# An antibody Fv against sporulation protein YqfC

The site on YqfC, a sporulation protein from Bacillota, posed a problem of mixed chemistry. Its strands placed acidic side chains close to an arginine and among exposed hydrophobic groups, so a charge that suited one neighbor could repel the next.

Target sequence: MGDIMLKDLRTYILENEFKINILIGKIDIVNYIEIDHFDDTKIMVRYEKGLVVIKGENLTISKLLNDELLILGKIKSFEFK

Starting Fv: VH: EVQLVESGGGLVQPGGSLRLSCAASGFTFSSYSMHWVRQATGKGLEWVSGINRDGYTYYPDSVKGRFTISRENAKNSLYLQMNSLRAGDTAVYYCARARRGSLHYRGAMDVWGQGTTVTVSS VL: DIQMTQSPSTLSASVGDRVTITCRASQSVFELLAWYQQKPGKAPKLLIYKADILESGVPSRFSGSGSGTEFTLTISSLQPDDFATYYCKQSLRGYTFGQGTKVEIK

Predicted starting complex, target first:
């Protein structure tokens, strides 16, 4: 257990994988390649394996970094394409 | 050499239609978001349409429902179909290429054509 | 909609002058701001993106600064080639250009 958990944590820390962290009232998008579209109801995010379309209401950017995007708002749906 | 060349401008009556074309060369057209930006004589620049590389289109309210942007990647061509034209649509129309990448870069228009003139007059 | 307001609308300057143009957004646009130069009868030309990054081939006398709602384009020593109209543009929500600043010879 300890060695497996340490290896998994080390892999998580060492690899910058594309992730979408969904929290109450916000979405954190990490290690995306490109933003194909963003407005207050829709976000289209490109990653190495394809495209994610996120639909919502009152979507706003709270934090913007080179490869990280923190978005506030109500999330209605998401679809991997 | 990276180049954008617009065509199809002309004189048209109010309520009429016109189709603009933009021929792209010197870059991989299918990989870029493309835009139309207009400028009335003596006025500032106004964005009027965009299309991303996935074919998703977007418009400001001023032209939504009247203008349709499209692309033919096999022909390296961008189009703007303009319907229900009004005097306020009189302008030089520029084709522009947007940079690729994260949100910081995608909105910067790094290549522009020389424009084509649309005149809407009785 | 995000409104972009430039000041001044027109300025007169001499070769060698330091020129400063400001652009104010109606809400925060982070660093999602670009500056364009346009000469009469010509297409716009990208100068600066991400608020402070010079486009390739743009002279180093041009610089950009700012974040959020207030941005500045500076020309440290104005050259004859710099007499033009300058536009800021936000790219957070749609694309909105400022109304332009015309830099004229004194």
């Amino acid at each position: 257990m300890g060695d497996i958990m340490l290896k998994d944590l080390r892999t998580y820390i060492l690899e910058n994988e594309f992730k979408i962290n969904i929290l109450i009232g916000k979405i954190d998008i990490v290690n995306y390649i490109e933003i194909d579209h963003f407005d207050d109801t829709k976000i289209m995010v490109r990653y190495e394996k394809g495209l994610v379309v996120i639909k919502g209401e009152n979507l706003t950017i709270s934090k913007l970094l080179n490869d990280e995007l923190l978005i506030l708002g109500k999330i209605k749906s998401f679809e991997f394409k | 050499e990276v180049q954008l060349v617009e065509s199809g401008g002309g004189l048209v009556q109010p309520g009429g239609s016109l189709r603009l074309s933009c021929a792209a060369s010197g870059f991989t057209f299918s990989s870029y978001s493309m835009h139309w930006v207009r400028q009335a004589t003596g006025k500032g620049l106004e964005w009027v349409s965009g299309i991303n590389r996935d074919g998703y289109t977007y418009y400001p309210d001023s032209v939504k429902g009247r203008f349709t942007i499209s692309r033919e990647n096999a022909k390296n061509s961008l189009y703007l179909q303009m319907n229900s034209l009004r005097a306020g649509d009189t302008a030089v129309y520029y084709c522009a290429r947007a940079r690729r990448g994260s949100l910081h870069y995608r909105g910067a228009m790094d290549v522009w054509g020389q424009g084509t003139t649309v005149t809407v007059s009785s | 909609d995000i409104q972009m307001t430039q000041s001044p609308s027109t300025l007169s300057a001499s070769v060698g002058d330091r020129v400063t143009i400001t652009c104010r957004a109606s809400q925060s646009v982070f660093e999602l701001l670009a500056w364009y130069q346009q000469k009469p009868g010509k297409a716009p030309k990208l100068l600066i993106y991400k608020a402070d990054i010079l486009e390739s081939g743009v002279p180093s006398r041009f610089s950009g600064s700012g974040s959020g709602t207030e941005f500045t384009l500076t020309i440290s020593s104005l050259q004859p080639d710099d007499f033009a109209t300058y536009y800021c543009k936000q790219s957070l929500r749609g694309y909105t250009f400022g109304q332009g600043t015309k830099v004229e010879i004194k």

Numbering is sequential along each chain. Antibody residues are marked HC (heavy chain) or LC (light chain), and unmarked residues belong to the target. All structures and outcomes here were computed, and none was tested experimentally. Each mutant was built on and compared with the reference, the best design up to that point.

## Serine at HC 53, isoleucine at HC 58

The first mutant had serine in place of HC Arg53 and isoleucine in place of HC Tyr58, both in CDR-H2. The arginine had formed a salt bridge with Glu34 and rested against the like-charged Arg46, while the tyrosine lay on His37. The pair was computed to be unfavorable. No reliable binding mode emerged, and either smaller side chain might have cost packing.

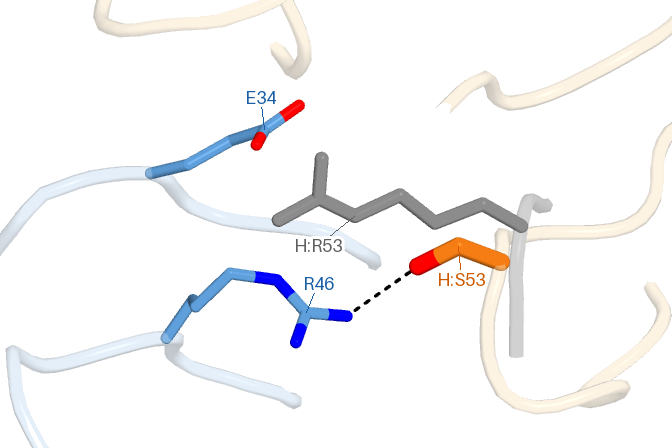
Serine in place of HC Arg53 near Glu34 and Arg46, with the old side chain gray, the new one orange and target residues blue. The close-ups each come from a single predicted structure, whose polar contacts are dashed; the text goes by what most predictions agree on, which may be fewer bonds.

## Asparagine at HC 54

Asparagine went in place of HC Asp54, which paired with Arg46 but also sat near the negative Asp36. The modelled interaction got much weaker, and the Fv's position became uncertain. Since asparagine keeps the shape without the charge, attraction to Arg46 probably outweighed repulsion from Asp36.

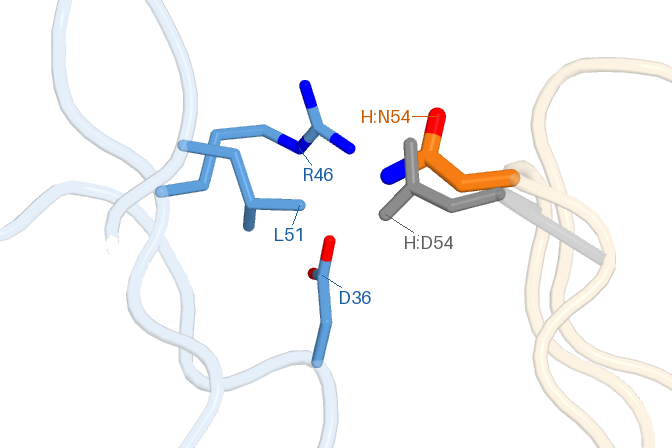
Asparagine in place of HC Asp54, overlaid on the reference pose, with Asp36, Arg46 and Leu51.

## Lysine at HC 56

HC Tyr56 lay against His37, Lys42 and Met44. Lysine in place of this tyrosine was predicted to destabilize the complex greatly. The model could not place the mutant with confidence; a flexible cation near Lys42 was presumably a poor substitute for a broad ring.

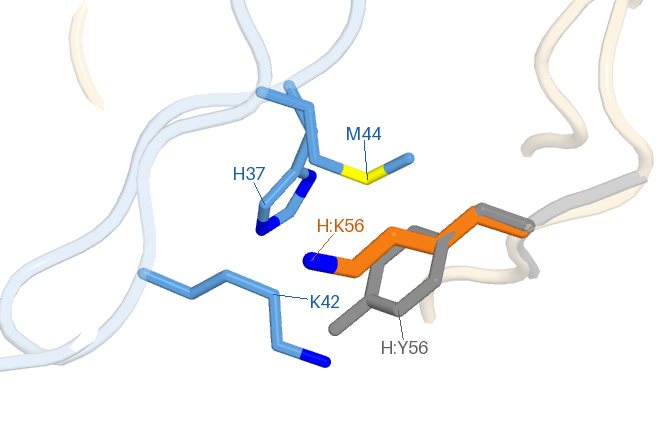
Lysine in place of HC Tyr56, overlaid on the reference pose, with His37, Lys42 and Met44.

## Arginine at HC 56, threonine at HC 101

Arginine in place of HC Tyr56, the ring on His37, Lys42 and Met44, came with threonine in place of HC Gly101, a CDR-H3 residue that grazed Ile33, Glu34 and Ile35. This was computed to be highly unfavorable and gave no dependable structure. The damage resembled that from lysine, although threonine might also have crowded the loop.

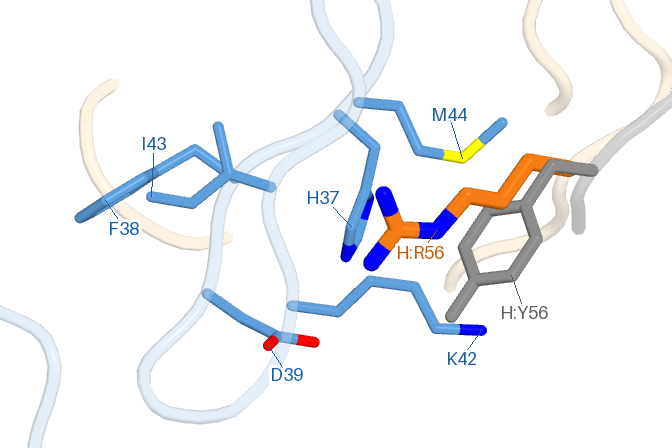
Arginine in place of HC Tyr56, overlaid on the reference pose, with target residues including His37, Lys42 and Met44.

## Phenylalanine at LC 32

In CDR-L1, phenylalanine was put in place of LC Leu32, which touched Leu64. The modelled interaction weakened sharply, leaving the docking unresolved. Both side chains are hydrophobic, so the likelier problem was the ring's size or shape.

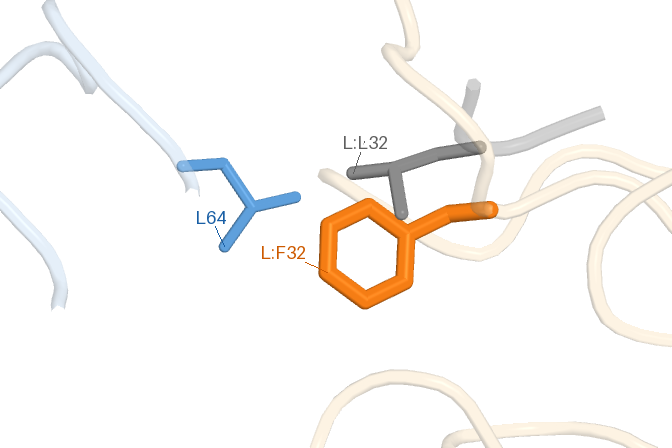
Phenylalanine in place of LC Leu32, beside Leu64.

## Glutamate at HC 53, asparagine at HC 54

This mutant had glutamate in place of HC Arg53, which contacted Glu34 and Arg46, and asparagine in place of HC Asp54, the salt-bridge partner of Arg46. It was predicted to destabilize the complex, though less severely than asparagine alone. Glutamate might have restored some attraction to Arg46, but no trustworthy pose was available to show it.

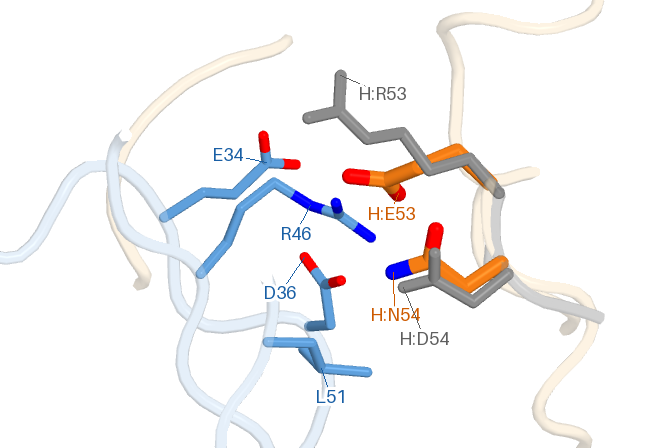
Glutamate in place of HC Arg53 and asparagine in place of HC Asp54, overlaid on the reference pose, with Glu34, Asp36, Arg46 and Leu51.

## Leucine at HC 56

Leucine in place of HC Tyr56 set an aliphatic group where the ring had met His37, Lys42 and Met44. The mutation was computed to be unfavorable, and its placement was uncertain. The loss was smaller than with lysine, suggesting that hydrophobicity supplied only part of what tyrosine offered.

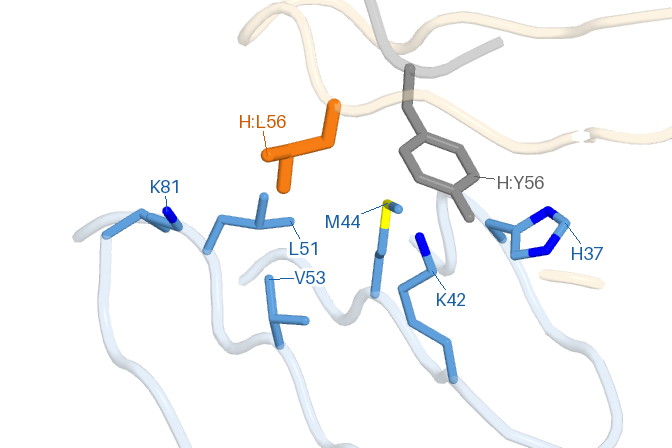
Leucine in place of HC Tyr56, with target residues including His37, Lys42, Met44 and Leu51.

## Arginine at HC 56, phenylalanine at LC 92

Arginine in place of HC Tyr56, again over His37, Lys42 and Met44, was combined with phenylalanine in place of LC Leu92, a CDR-L3 contact of Ile61. The modelled interaction got far weaker, with no settled binding mode. Every mutant with a cation at HC 56 had fared similarly, so phenylalanine's share was unclear.

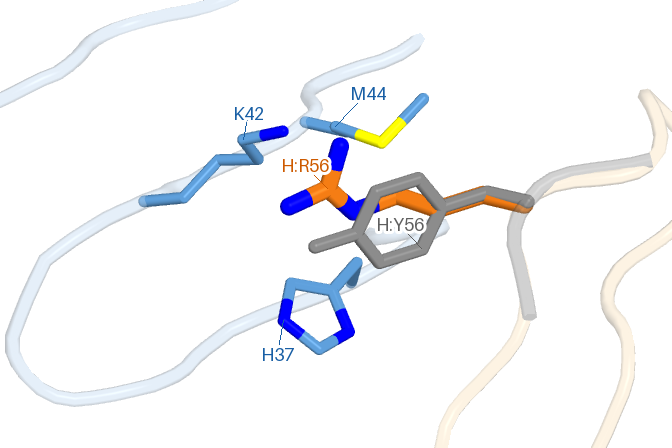
Arginine in place of HC Tyr56, overlaid on the reference pose, with His37, Lys42 and Met44.

## Histidine at HC 100, serine at LC 30

Histidine went in place of HC Arg100, which only brushed Glu34, and serine in place of LC Phe30, which covered Ile61, Ser62 and Leu64. Together they were predicted to destabilize the complex severely. Without a reliable structure, the lost aromatic cover was the likelier cause, though it was not isolated.

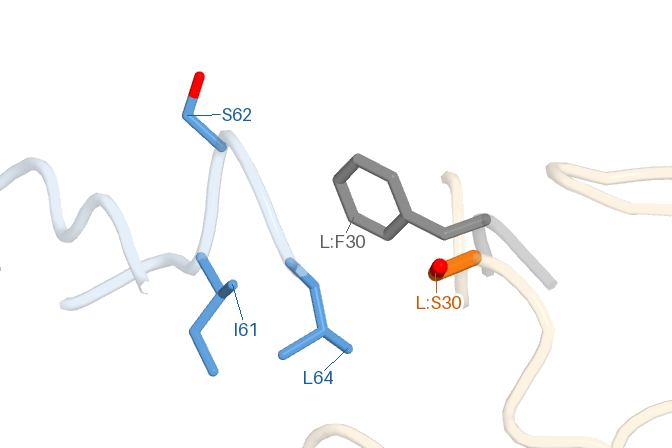
Serine in place of LC Phe30, with Ile61, Ser62 and Leu64.

## Isoleucine at HC 53

Isoleucine was tried in place of HC Arg53, the partner of Glu34 and neighbor of Arg46. The modelled interaction got stronger, and this mutant became the reference.

Isoleucine gave up the salt bridge but still packed against Arg46. Removing a repulsion while keeping nonpolar bulk, which serine had lacked, probably explained the gain. Elsewhere, HC Asn52 gained a hydrogen bond to Asp36, HC Tyr56 reached Leu51, and LC Leu92 met Phe38. CDR-H3 loosened, as HC Ser102, HC Leu103 and HC His104 lost packing on Tyr32, Ile35 and Leu64, respectively.

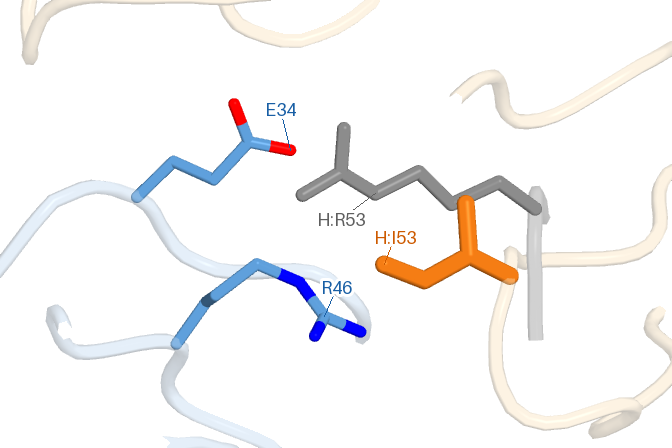
Isoleucine in place of HC Arg53, with Glu34 and Arg46.

## Serine at LC 30, phenylalanine at LC 92

Serine was put in place of LC Phe30, now spanning Ile61 through Leu64, and phenylalanine in place of LC Leu92, now on Phe38. The combination was computed to be very unfavorable, and its pose was unreliable. Uncovering the hydrophobic strand and crowding Phe38 were both plausible causes, since neither mutation was tested alone.

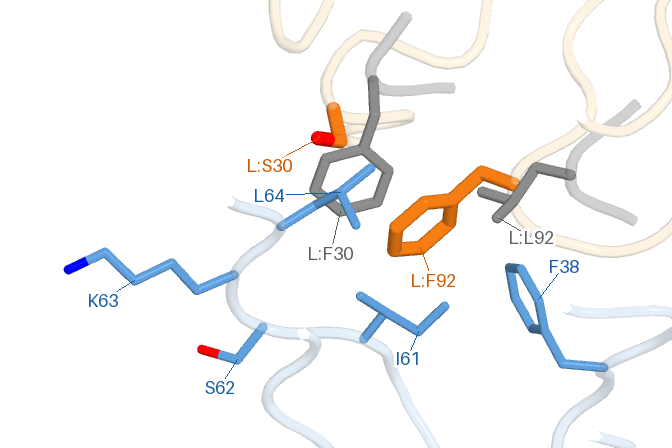
Serine in place of LC Phe30 and phenylalanine in place of LC Leu92, with Phe38 and Ile61 through Leu64.

## Threonine at HC 100, isoleucine at HC 103

This mutant carried threonine in place of HC Arg100, which had no lasting target contact, and isoleucine in place of HC Leu103, which skimmed Tyr32, Ile33, Glu34 and Asn66. The pair was predicted to stabilize the complex, and both mutations were carried forward.

HC Ile103 packed against Tyr32, Glu34, Ile35 and Leu64, and its backbone hydrogen-bonded to that of Ile33. HC Thr100 just brushed Glu34, while HC Tyr56 lost a hydrogen bond to Lys81. Beta-branched residues favor extended backbones, so either mutation might have helped the loop lie along the target strand.

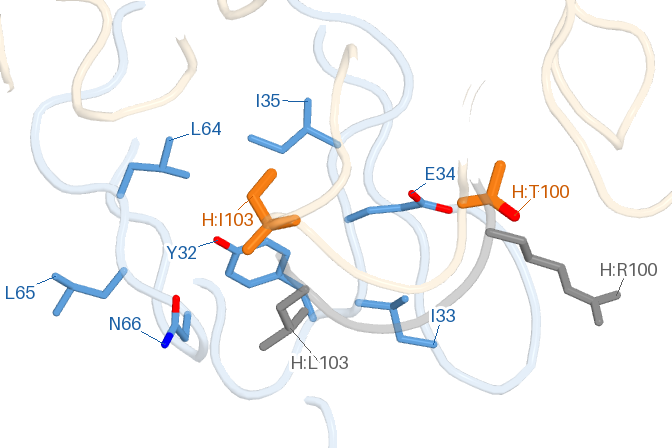
Isoleucine in place of HC Leu103 and threonine in place of HC Arg100, with Tyr32 through Ile35 and Leu64 through Asn66.

## Aspartate at HC 58, asparagine at HC 101

Aspartate went in place of HC Tyr58, which rested on His37, and asparagine in place of HC Gly101, which made a backbone hydrogen bond with Glu34. The modelled interaction was essentially unchanged, so the reference stayed.

The new residues only grazed His37 and Ile33, respectively. HC Tyr56 left Leu51 to pack against and hydrogen-bond with His37, and HC Asn52 switched to the backbone of Asp36. These gains might have offset the losses, which included the salt bridge from HC Asp54 to Arg46.

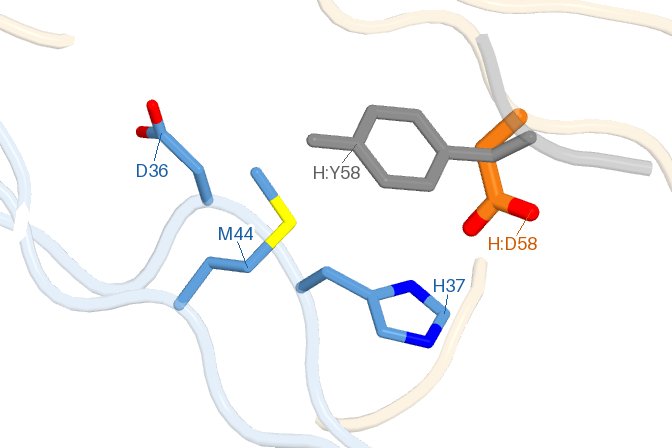
Aspartate in place of HC Tyr58, with Asp36, His37 and Met44.

## Phenylalanine at HC 58, lysine at LC 93

Phenylalanine in place of HC Tyr58, on His37, accompanied lysine in place of LC Arg93, which lay along Phe38 and Asp39 and formed a salt bridge with Asp40. This was computed to be favorable and gave a new reference.

Lysine kept the arginine's contacts, HC Phe58 touched Met44 as well as His37, and HC His104 gained packing on Asn66. Losing the hydroxyl might have let the ring settle toward the methionine, but the two mutations were not separated.

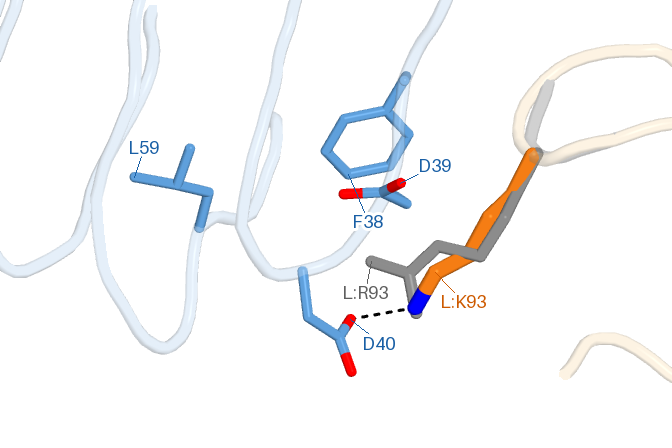
Lysine in place of LC Arg93, with Phe38, Asp39, Asp40 and Leu59.

## Glutamate at HC 54

Glutamate in place of HC Asp54 lengthened the acid that paired with Arg46 beside Asp36. The modelled interaction got weaker, and aspartate was retained.

The salt bridge and nearby like charge both persisted. HC Arg106 gained a hydrogen bond to the Asp36 backbone, but HC Ile103 lost Leu64. The extra methylene might have shifted the fit, although the local contacts did not explain the result.

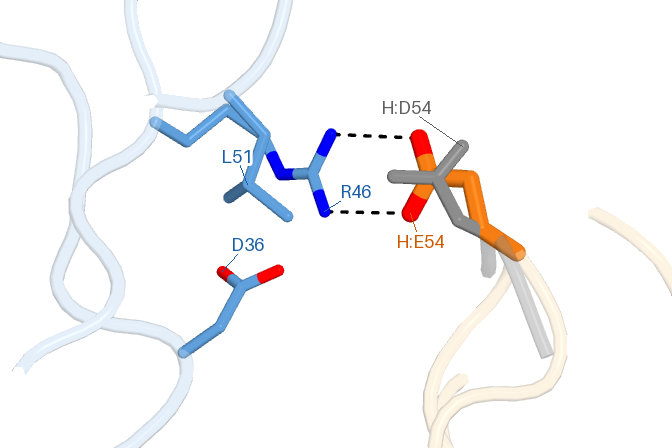
Glutamate in place of HC Asp54, with Asp36, Arg46 and Leu51.

## The resulting design and the site's preferences

The best design carried HC Ile53, HC Phe58, HC Thr100, HC Ile103 and LC Lys93. Its interface was modelled with confidence and predicted to be far stronger than the starting one.

Final Fv: VH: EVQLVESGGGLVQPGGSLRLSCAASGFTFSSYSMHWVRQATGKGLEWVSGINIDGYTFYPDSVKGRFTISRENAKNSLYLQMNSLRAGDTAVYYCARARTGSIHYRGAMDVWGQGTTVTVSS VL: DIQMTQSPSTLSASVGDRVTITCRASQSVFELLAWYQQKPGKAPKLLIYKADILESGVPSRFSGSGSGTEFTLTISSLQPDDFATYYCKQSLKGYTFGQGTKVEIK

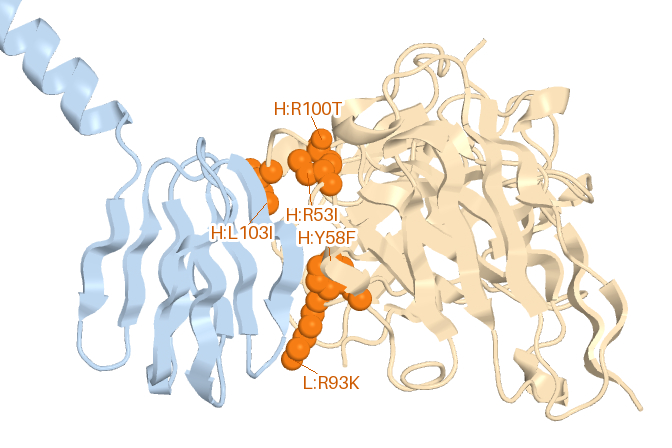
The final complex, with the target pale blue, the Fv pale orange and side chains that differ from the start as orange spheres.

Around Arg46, the predictions favored nonpolar bulk at HC 53 and a short acid at HC 54, with HC Asn52 hydrogen-bonding to Asp36. They favored aromatic rings over Met44: tyrosine at HC 56, also reaching Leu51, and, less certainly, phenylalanine at HC 58, also on His37. In CDR-H3, the preferred design laid HC Ile103 along Tyr32 through Ile35, supported by hydrogen bonds from HC Gly101 and HC Arg106. The light chain supplied hydrophobic cover, with LC Phe30 and LC Leu32 on Leu64 and LC Leu92 on Phe38, plus a cation at LC 93 for Asp40.

The predictions argued against a cation or leucine at HC 56, neutralizing or lengthening HC Asp54, and phenylalanine at LC 32. Serine at LC 30 and phenylalanine at LC 92 also looked worth avoiding, though that evidence came only from double mutants.